Designing a nanobody against Trypanosoma heat shock protein 67Bb

The target, heat shock protein 67Bb from Trypanosoma, has this sequence: MPLNYDQMVDLVNRNQSGESHIPIIDVRGEDEVSDTGMIPTAVNVPLNELADAVHLKDSAFAEKYGSEKPEKSKPVVLYCLKGMRAEKAREVLEQEGYTAINTYPGSWEEWSAHH

The starting nanobody, numbered sequentially like the target, is: QVQLVESGGGLVQPGGSLRLSCAASGFTVRTYFTAWFRQAPGKEREGVSWLFPLSDRTTYVDSVKDRFTISRHNANNTVYLQMNMLKPEDTAIYYCAARNPYYPGRPSGGMEYWGQGTQVTVSS

In silico complex, binder last:
């Protein structure tokens, strides 16, 4: 399900307060994220690493990405720069058995325009 | 300024227990990713346990699972590592580490802040 900007702000606020633990994954390249930053509470897992990343043991994921690995049956939100890579990432996670995948199509472009 | 100060290391016999403490300042342990790493002689520093922000969720490397428990005490702003059933291969310098989950200072993950370490030696 695609999220709009207001829904993303609500999710970020709920993650920051501890009312929610829904992972937000930025699938942009490392160089893009290094240049701009990320949406708060997000973790960067580049699209080309995503399939391998979700196959890591929980401890290996935590060490490599500095975050908890998303559970396959629980919600996860994907975004990138403009939304296209996030849609590809959704397809990757579906193939890996994830069942509650959402996207933020406005992505970094929309988020950064408001912040 | 963020600071992490480890304590509680020492010499212990195999099968013994130790509890490491990591006193944190400059941030709230509840809201940061916190972890314990260790570095054995001649080896790379490796993560052993992680405590995720805002929850009690944790993960461990297989070699310490069911023997080590990471926890935090929010009132004291301190992270702990309870180490039970210690083995000679647990001998290492143990480091507390932390990362701000809101700012991705390292796009590929990794920890931003490190303590100076505390020595744990497991020997007869």
């Amino acid at each position: 399900m695609p999220l709009n900007y207001d829904q993303m702000v609500d999710l970020v606020n709920r993650n920051q307060s501890g009312e929610s633990h829904i992972p937000i994954i930025d699938v942009r390249g490392e160089d893009e994220v290094s240049d701009t930053g990320m949406i708060p509470t997000a973790v960067n897992v580049p699209l080309n690493e995503l399939a391998d990343a979700v196959h890591l043991k929980d401890s290996a994921f935590a060490e490599k990405y500095g975050s908890e690995k998303p559970e396959k049956s629980k919600p996860v939100v994907l975004y990138c720069l403009k939304g296209m890579r996030a849609e590809k990432a959704r397809e990757v996670l579906e193939q890996e058995g994830y069942t509650a995948i959402n996207t933020y199509p406005g992505s970094w472009e929309e988020w950064s325009a408001h912040h | 300024q963020v600071q992490l100060v480890e304590s509680g290391g020492g010499l212990v016999q195999p099968g013994g227990s130790l509890r490491l403490s990591c006193a944190a300042s400059g941030f709230t342990v509840r809201t940061y990713f916190t972890a314990w790493f260790r570095q054995a002689p001649g080896k790379e520093r490796e993560g052993v346990s992680w405590l995720f922000p805002l929850s009690d969720r944790t993960t461990y490397v297989d070699s310490v699972k069911d023997r080590f428990t990471i926890s935090r005490h929010n009132a004291n702003n301190t992270v702990y590592l309870q180490m039970n059933m210690l083995k000679p291969e647990d001998t290492a310098i143990y480091y507390c580490a932390a990362r701000n989950p809101y700012y991705p200072g390292r796009p590929s993950g990794g920890m931003e802040y490190w303590g100076q370490g505390t020595q744990v030696t497991v020997s007869s």

All structures and binding effects described here are computed, and none is measured.

What happens if the binder's Leu54, in CDR2, goes to Asn? The leucine rests against the target's Gln16 and Gly18. The swap outperforms the start in silico and becomes the working design. Asn54 keeps only Gln16, while the binder's Arg30 gains a hydrogen bond to the backbone of target Ser17 and a few contacts elsewhere lapse. A small polar side chain may suit this polar helix end better than a greasy one.

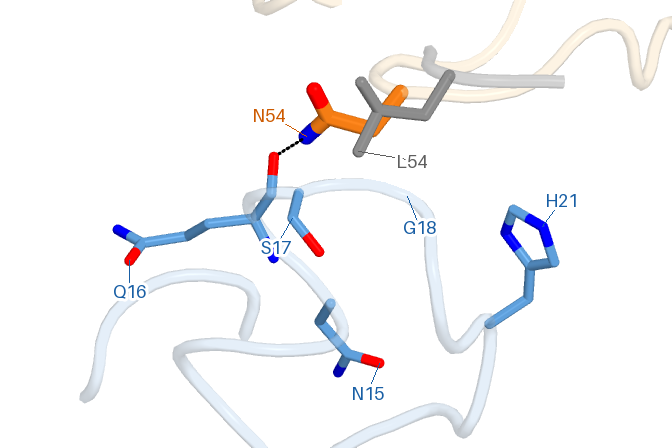
Leu54 to Asn near target Gln16, Ser17 and Gly18, with the old side chain gray, the new one orange and the target's residues blue. These views use one predicted model apiece and draw its polar contacts as dashes; some don't hold up in repeat predictions, and the text doesn't count them.

What about Tyr102 to Asn in CDR3? The tyrosine hydrogen-bonds to the target's Gln16 and leans on its Pro40. The two designs come out about level in silico, so the working design stays. Asn102 still meets Pro40 and bonds to the backbone of target Thr41, plausibly an even trade of one hydrogen bond for another.

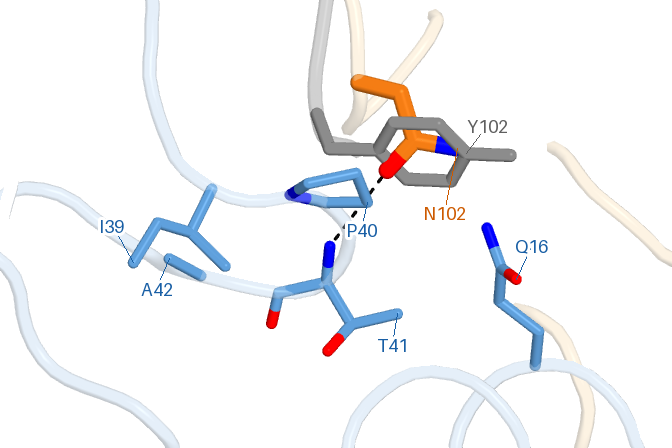
Tyr102 to Asn, shown with target Gln16, Pro40 and Thr41.

How does Arg57 to Lys fare in CDR2? The arginine lies against the target's His21 and Glu68 and forms a salt bridge with the latter. This step underperforms in silico. Lysine still touches Glu68 but loses the bridge and His21. Positive charge alone seems insufficient, perhaps because arginine's broad, flat tip can span both partners.

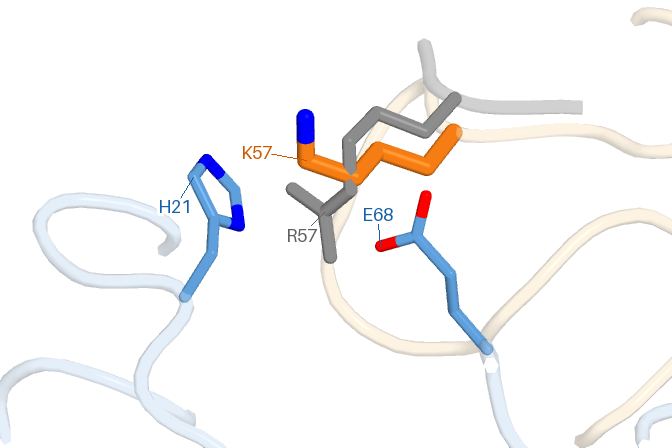
Arg57 to Lys beside target His21 and Glu68.

Next, what comes of Asn54 to Gly, where the binder meets the target's Gln16? In silico, the glycine variant underperforms the working design. It has no lasting contact at that position, and the binder's Arg57 slips off target His21, although its Gly47 and Thr59 gain hydrogen bonds. A side chain probably helps anchor this edge, and glycine may also loosen the loop.

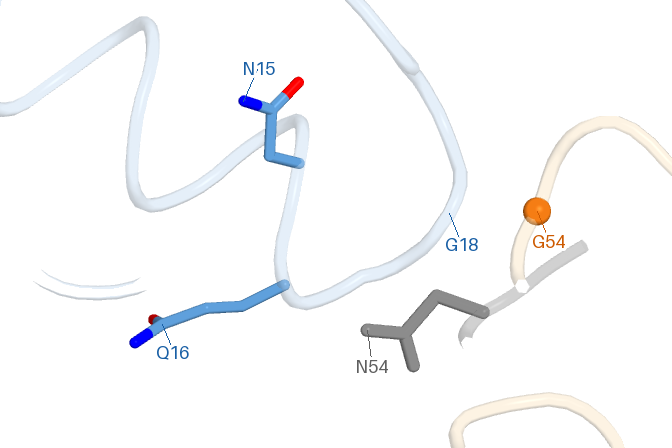
Asn54 to Gly near target Asn15, Gln16 and Gly18.

Suppose Asn54 goes to His, with Arg106 to Glu and Ser108 to Ile in CDR3? Asn54 touches the target's Gln16, Arg106 has no regular partner, and Ser108 only grazes the target's Glu30, Lys64 and Tyr65. The combination underperforms in silico. His54 bonds to the backbone of Gln16 and reaches target Gly18, Ile108 meets target Val33, and Glu106 remains unpaired. These added contacts do not explain the decline, and no single swap can be blamed.

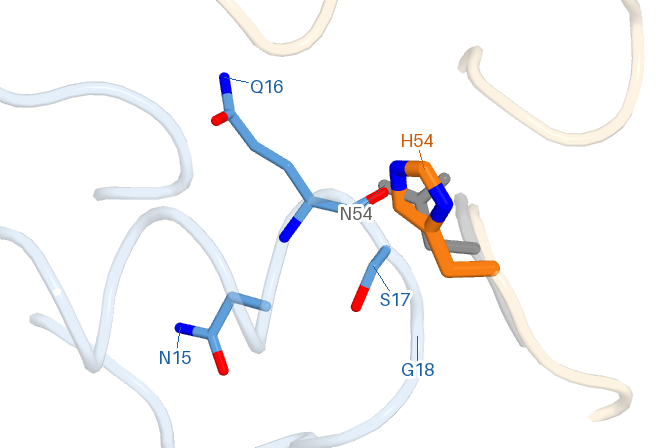
Asn54 to His with target Gln16, Ser17 and Gly18.

What does Phe52 to Val do in CDR2? The ring sits against the target's Ala62, Ser67 and Glu68, where a helix gives way to a loop. The variant underperforms by a wide margin in silico, and its position on the target cannot be predicted reliably. Short, branched valine presumably cannot cover the surface that the ring does.

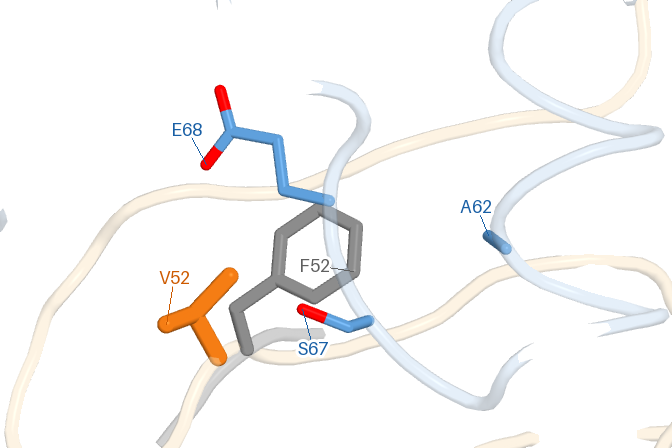
Phe52 to Val, with target Ala62, Ser67 and Glu68.

And Phe52 to Leu, at that same patch of target Ala62, Ser67 and Glu68? This too underperforms heavily in silico. Leucine holds Ser67 and Glu68 but misses Ala62, and new contacts from the binder's Ser55 and Arg99 do not compensate. The site appears to need aromatic breadth as well as hydrophobicity.

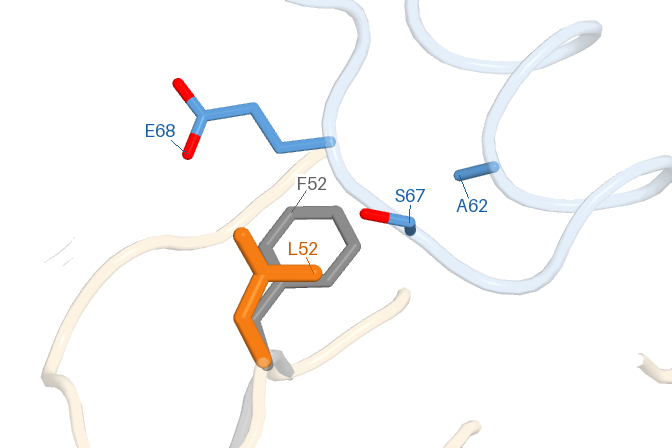
Phe52 to Leu against target Ala62, Ser67 and Glu68.

What if Phe33 to Trp in CDR1 comes together with Phe52 to Met and Tyr102 to Leu? On the target, Phe33 touches Gly66, Phe52 covers Ala62, Ser67 and Glu68, and Tyr102 engages Gln16 and Pro40. Together the swaps underperform in silico. Trp33 adds Ser67 and a bond to the Gly66 backbone. Leu102 keeps Pro40 and gives up Gln16, forming a backbone-to-backbone bond with target Met38. Met52 misses Ala62, as leucine did, which may contribute, though the effects are mixed together.

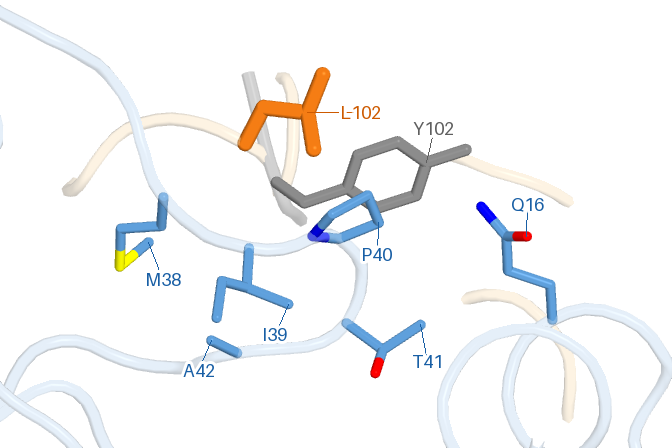
Tyr102 to Leu among target Gln16, Met38 and Pro40.

How does Phe33 to Trp do alone, replacing the ring that touches target Gly66? It underperforms the working design in silico. Tryptophan still reaches only Gly66, while the binder's Phe52 loses target Ala62 and its Asn54 loses target Gln16. The bulkier ring may nudge its neighbors out of place.

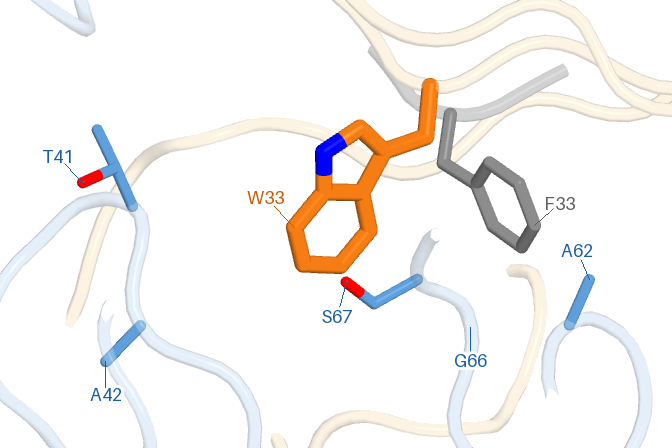
Phe33 to Trp near target Ala62, Gly66 and Ser67.

What follows from Thr59 to Leu in CDR2? The threonine just brushes the target's Asp58, Ser59 and Ala62. In silico, the swap underperforms. Leucine settles against Asp58, but the binder's Phe52 again comes away from Ala62. A larger nonpolar group beside an acid seems a poor exchange for that ring contact.

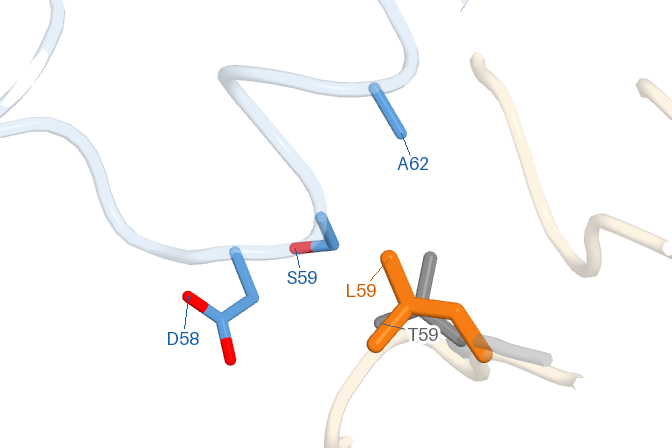
Thr59 to Leu beside target Asp58, Ser59 and Ala62.

Now take Arg57 to Lys with Gly105 to Tyr and Ser108 to Phe in CDR3: what results? Arg57 holds the target's His21 and Glu68, Gly105 has no consistent contact, and Ser108 skims the target's Glu30, Lys64 and Tyr65. The trio underperforms in silico. Tyr105 finds no partner and Phe108 lies against Glu30. Lys57 manages the Glu68 salt bridge this time, but it loses His21 and sits near the like charge of target Lys74. Since lysine underperforms alone too, it is a likely contributor.

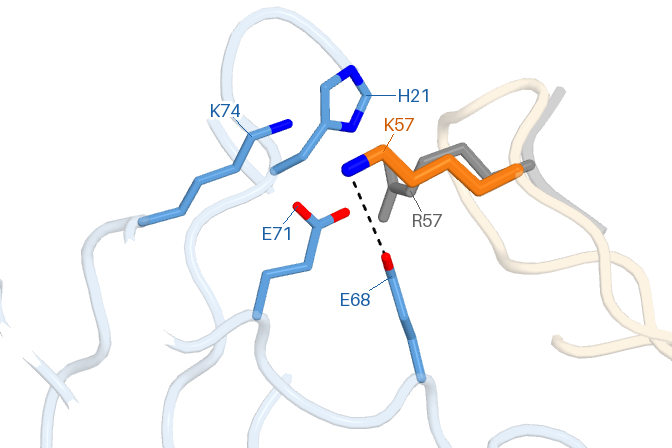
Arg57 to Lys with target His21, Glu68, Glu71 and Lys74.

What of Arg30 to Leu in CDR1, Phe52 to Gly and Pro104 to Val in CDR3? Arg30 bonds to the backbone of target Ser17, Phe52 spans target Ala62, Ser67 and Glu68, and Pro104 lightly touches target Met38. This step underperforms severely in silico. The binder shifts on the target, Leu30 has no steady partner, Gly52 scarcely reaches Glu68, and Val104 meets target Val33 and Gly37. Given the single swaps at position 52, the missing ring is the leading suspect.

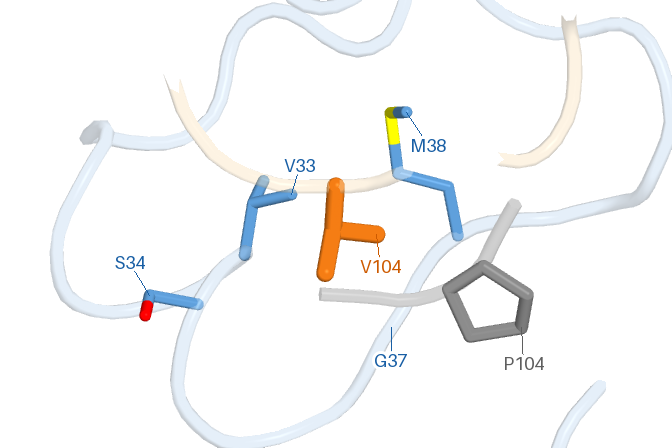
Pro104 to Val near target Val33, Gly37 and Met38, with the old binder laid onto the new pose.

Where does Phe33 to Tyr lead, adding a hydroxyl to the ring beside target Gly66? It roughly matches the working design in silico and is not kept. The binder moves, and Tyr33 touches and hydrogen-bonds to target Ser67 instead. The hydroxyl seems to be accommodated through a different fit with no net benefit.

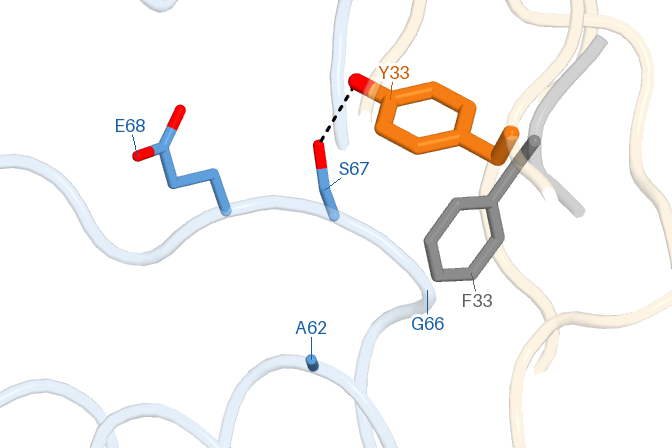
Phe33 to Tyr with target Gly66, Ser67 and Glu68.

What happens with Arg30 to Gln, Phe33 to Glu and, in CDR2, Ser55 to Ala? These residues respectively bond to the target's Ser17 backbone, touch its Gly66 and graze its His21. The set underperforms in silico. Gln30 loses the bond, Glu33 keeps Gly66, Ala55 rests on His21, and the binder's Ser108 gains a hydrogen bond to target Glu30. Bringing an acid to an already acidic region may be costly, but this step does not isolate that effect.

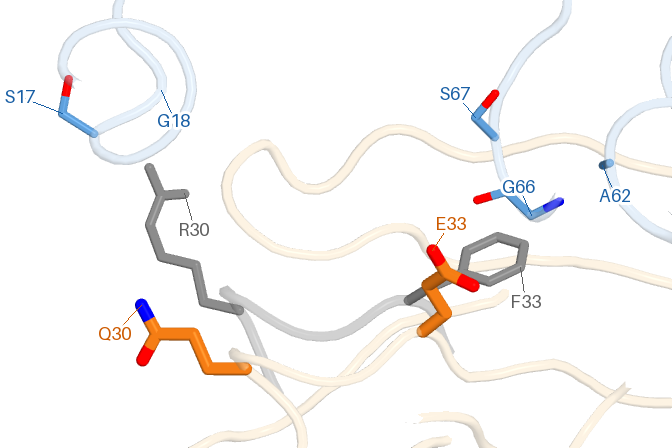
Phe33 to Glu and Arg30 to Gln, shown with target Ser17, Gly66 and Ser67.

How about Arg57 to Glu, at the residue that touches target His21 and forms a salt bridge with target Glu68? The variant underperforms sharply in silico. Glu57 stays against Glu68, placing two negative charges together, and His21 is lost. Attraction has presumably become repulsion, which would explain a larger cost than with lysine.

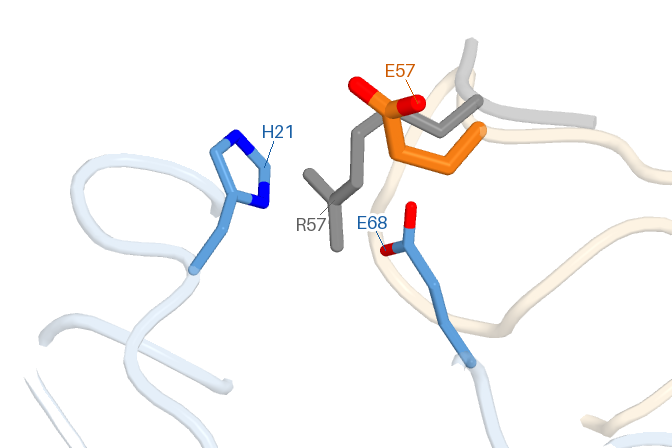
Arg57 to Glu next to target His21 and Glu68.

What do Phe33 to Leu, Phe52 to Trp and Gly109 to Arg in CDR3 do together? Phe33 touches target Gly66, Phe52 covers target Ala62, Ser67 and Glu68, and Gly109 shares a backbone hydrogen bond with target Lys64. The combination outperforms in silico and becomes the working design.

Leu33 keeps Gly66, and Trp52 adds Gly66 to the old ring's contacts. Arg109 trades the backbone bond for salt bridges to target Glu30 and Glu49 and lies along target Tyr65. Elsewhere, the binder's Arg106 bonds to the backbone of target Ser34, its Gly47 and Thr59 gain contacts, and its Arg30 lets go of target Ser17. A broader ring and a well-placed positive charge are both plausible causes, but none of these swaps is tested alone.

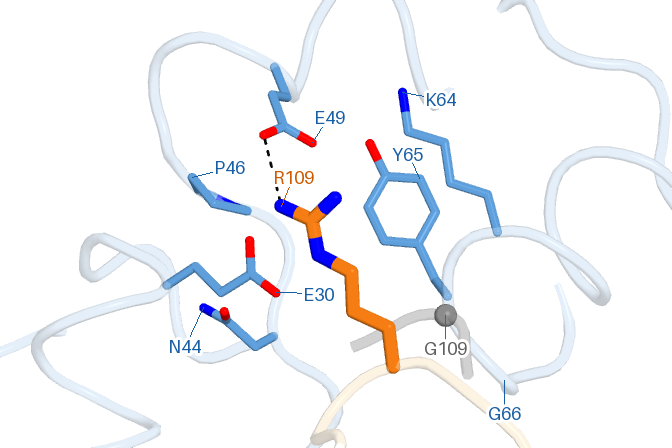
Gly109 to Arg among target Glu30, Glu49, Lys64 and Tyr65.

From this new footing, what does Ser108 to Asp do? The serine makes only glancing contact with the target's Val33, Met38 and Asn44. Performance in silico is essentially unchanged, and the serine stays. Asp108 has no lasting partner, the binder's Arg109 picks up target Lys64, and its Arg106 loses the bond to target Ser34. Position 108 probably contributes little here.

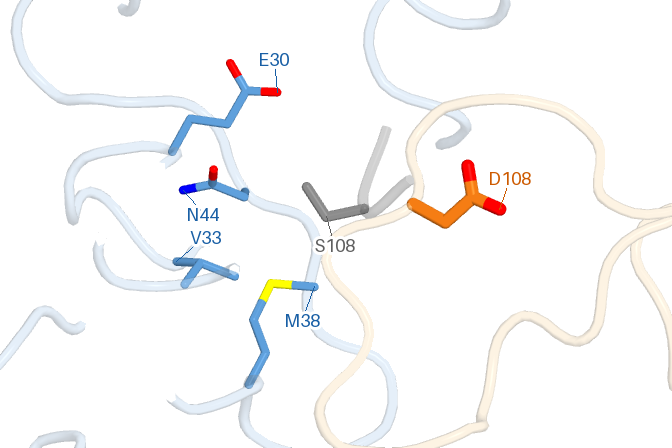
Ser108 to Asp near target Val33, Met38 and Asn44.

And Tyr102 to Asn in this background? The tyrosine now bonds to the backbone of target Gln16 and lies against that residue and target Thr41. The swap outperforms in silico and joins the working design. Asn102 simply touches Gln16, and the bond from the binder's Arg106 to target Ser34 lapses, so the contacts do not account for the gain. The same swap was neutral earlier, which suggests that its value depends on the surrounding residues.

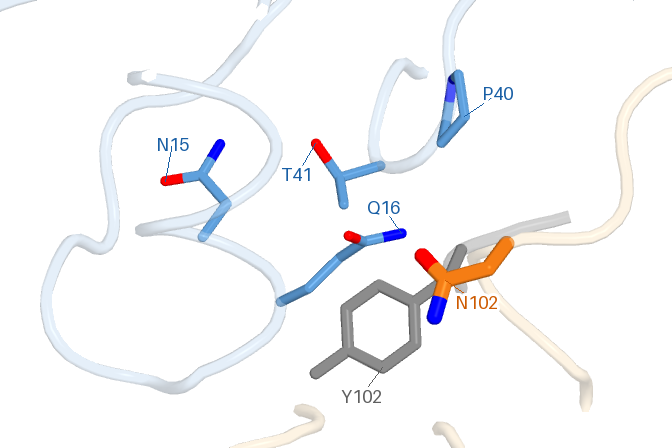
Tyr102 to Asn with target Gln16, Pro40 and Thr41.

What about Trp50 to Ser in CDR2? The tryptophan lies along the target helix bearing Ser59, Ala62 and Glu63. In silico the variant underperforms drastically, with no dependable placement on the target, and the working design is retained. Tiny serine likely leaves that helix face uncovered and removes a main support of the interface.

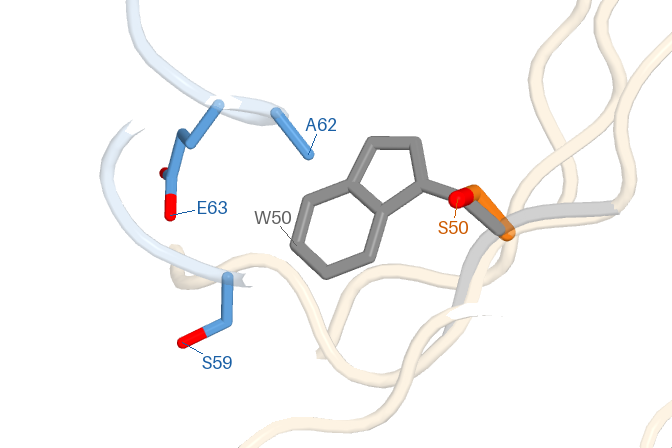
Trp50 to Ser with target Ser59, Ala62 and Glu63, the variant laid onto the earlier design's pose.

The best design overall carries Phe33 to Leu, Phe52 to Trp, Leu54 to Asn, Tyr102 to Asn and Gly109 to Arg. It far outperforms the start in silico, and its interface is predicted with confidence.

Its sequence is: QVQLVESGGGLVQPGGSLRLSCAASGFTVRTYLTAWFRQAPGKEREGVSWLWPNSDRTTYVDSVKDRFTISRHNANNTVYLQMNMLKPEDTAIYYCAARNPNYPGRPSRGMEYWGQGTQVTVSS

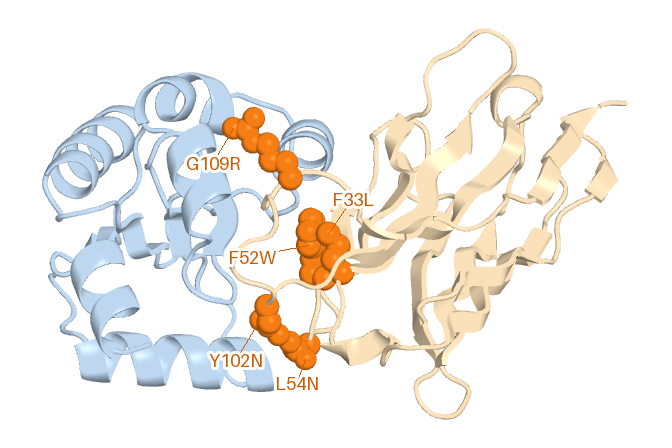
The whole final complex, with the target pale blue, the binder pale orange and the side chains that differ from the start as orange spheres.

So what does this target want from a binder? The predictions favor large aromatic side chains at binder positions 50 and 52, covering the target's helix from Ser59 to Glu63 and the adjoining Gly66 to Glu68. Around them, the binder's Phe37 and Gly47 meet target Glu63, its Leu33 and Arg99 meet target Gly66, and its Asp62 pairs with target Lys57.

They also favor arginine facing the target's acids. The binder's Arg57 touches target His21 and forms salt bridges with Glu68 and Glu71 in the final model. Its Arg109 pairs with target Glu30 and Glu49, although that swap, like Trp52 and Leu33, is supported only as part of a group. Beside target Gln16, small polar asparagine is preferred at binder position 54 and, in the later background, at 102.

The predictions argue against small or aliphatic replacements for the two central rings, lysine or especially glutamate at 57, glycine at 54, and extra bulk such as tryptophan at 33 or leucine at 59. A new contact tends to be worth little when it comes at the expense of the ring against the target's Ala62.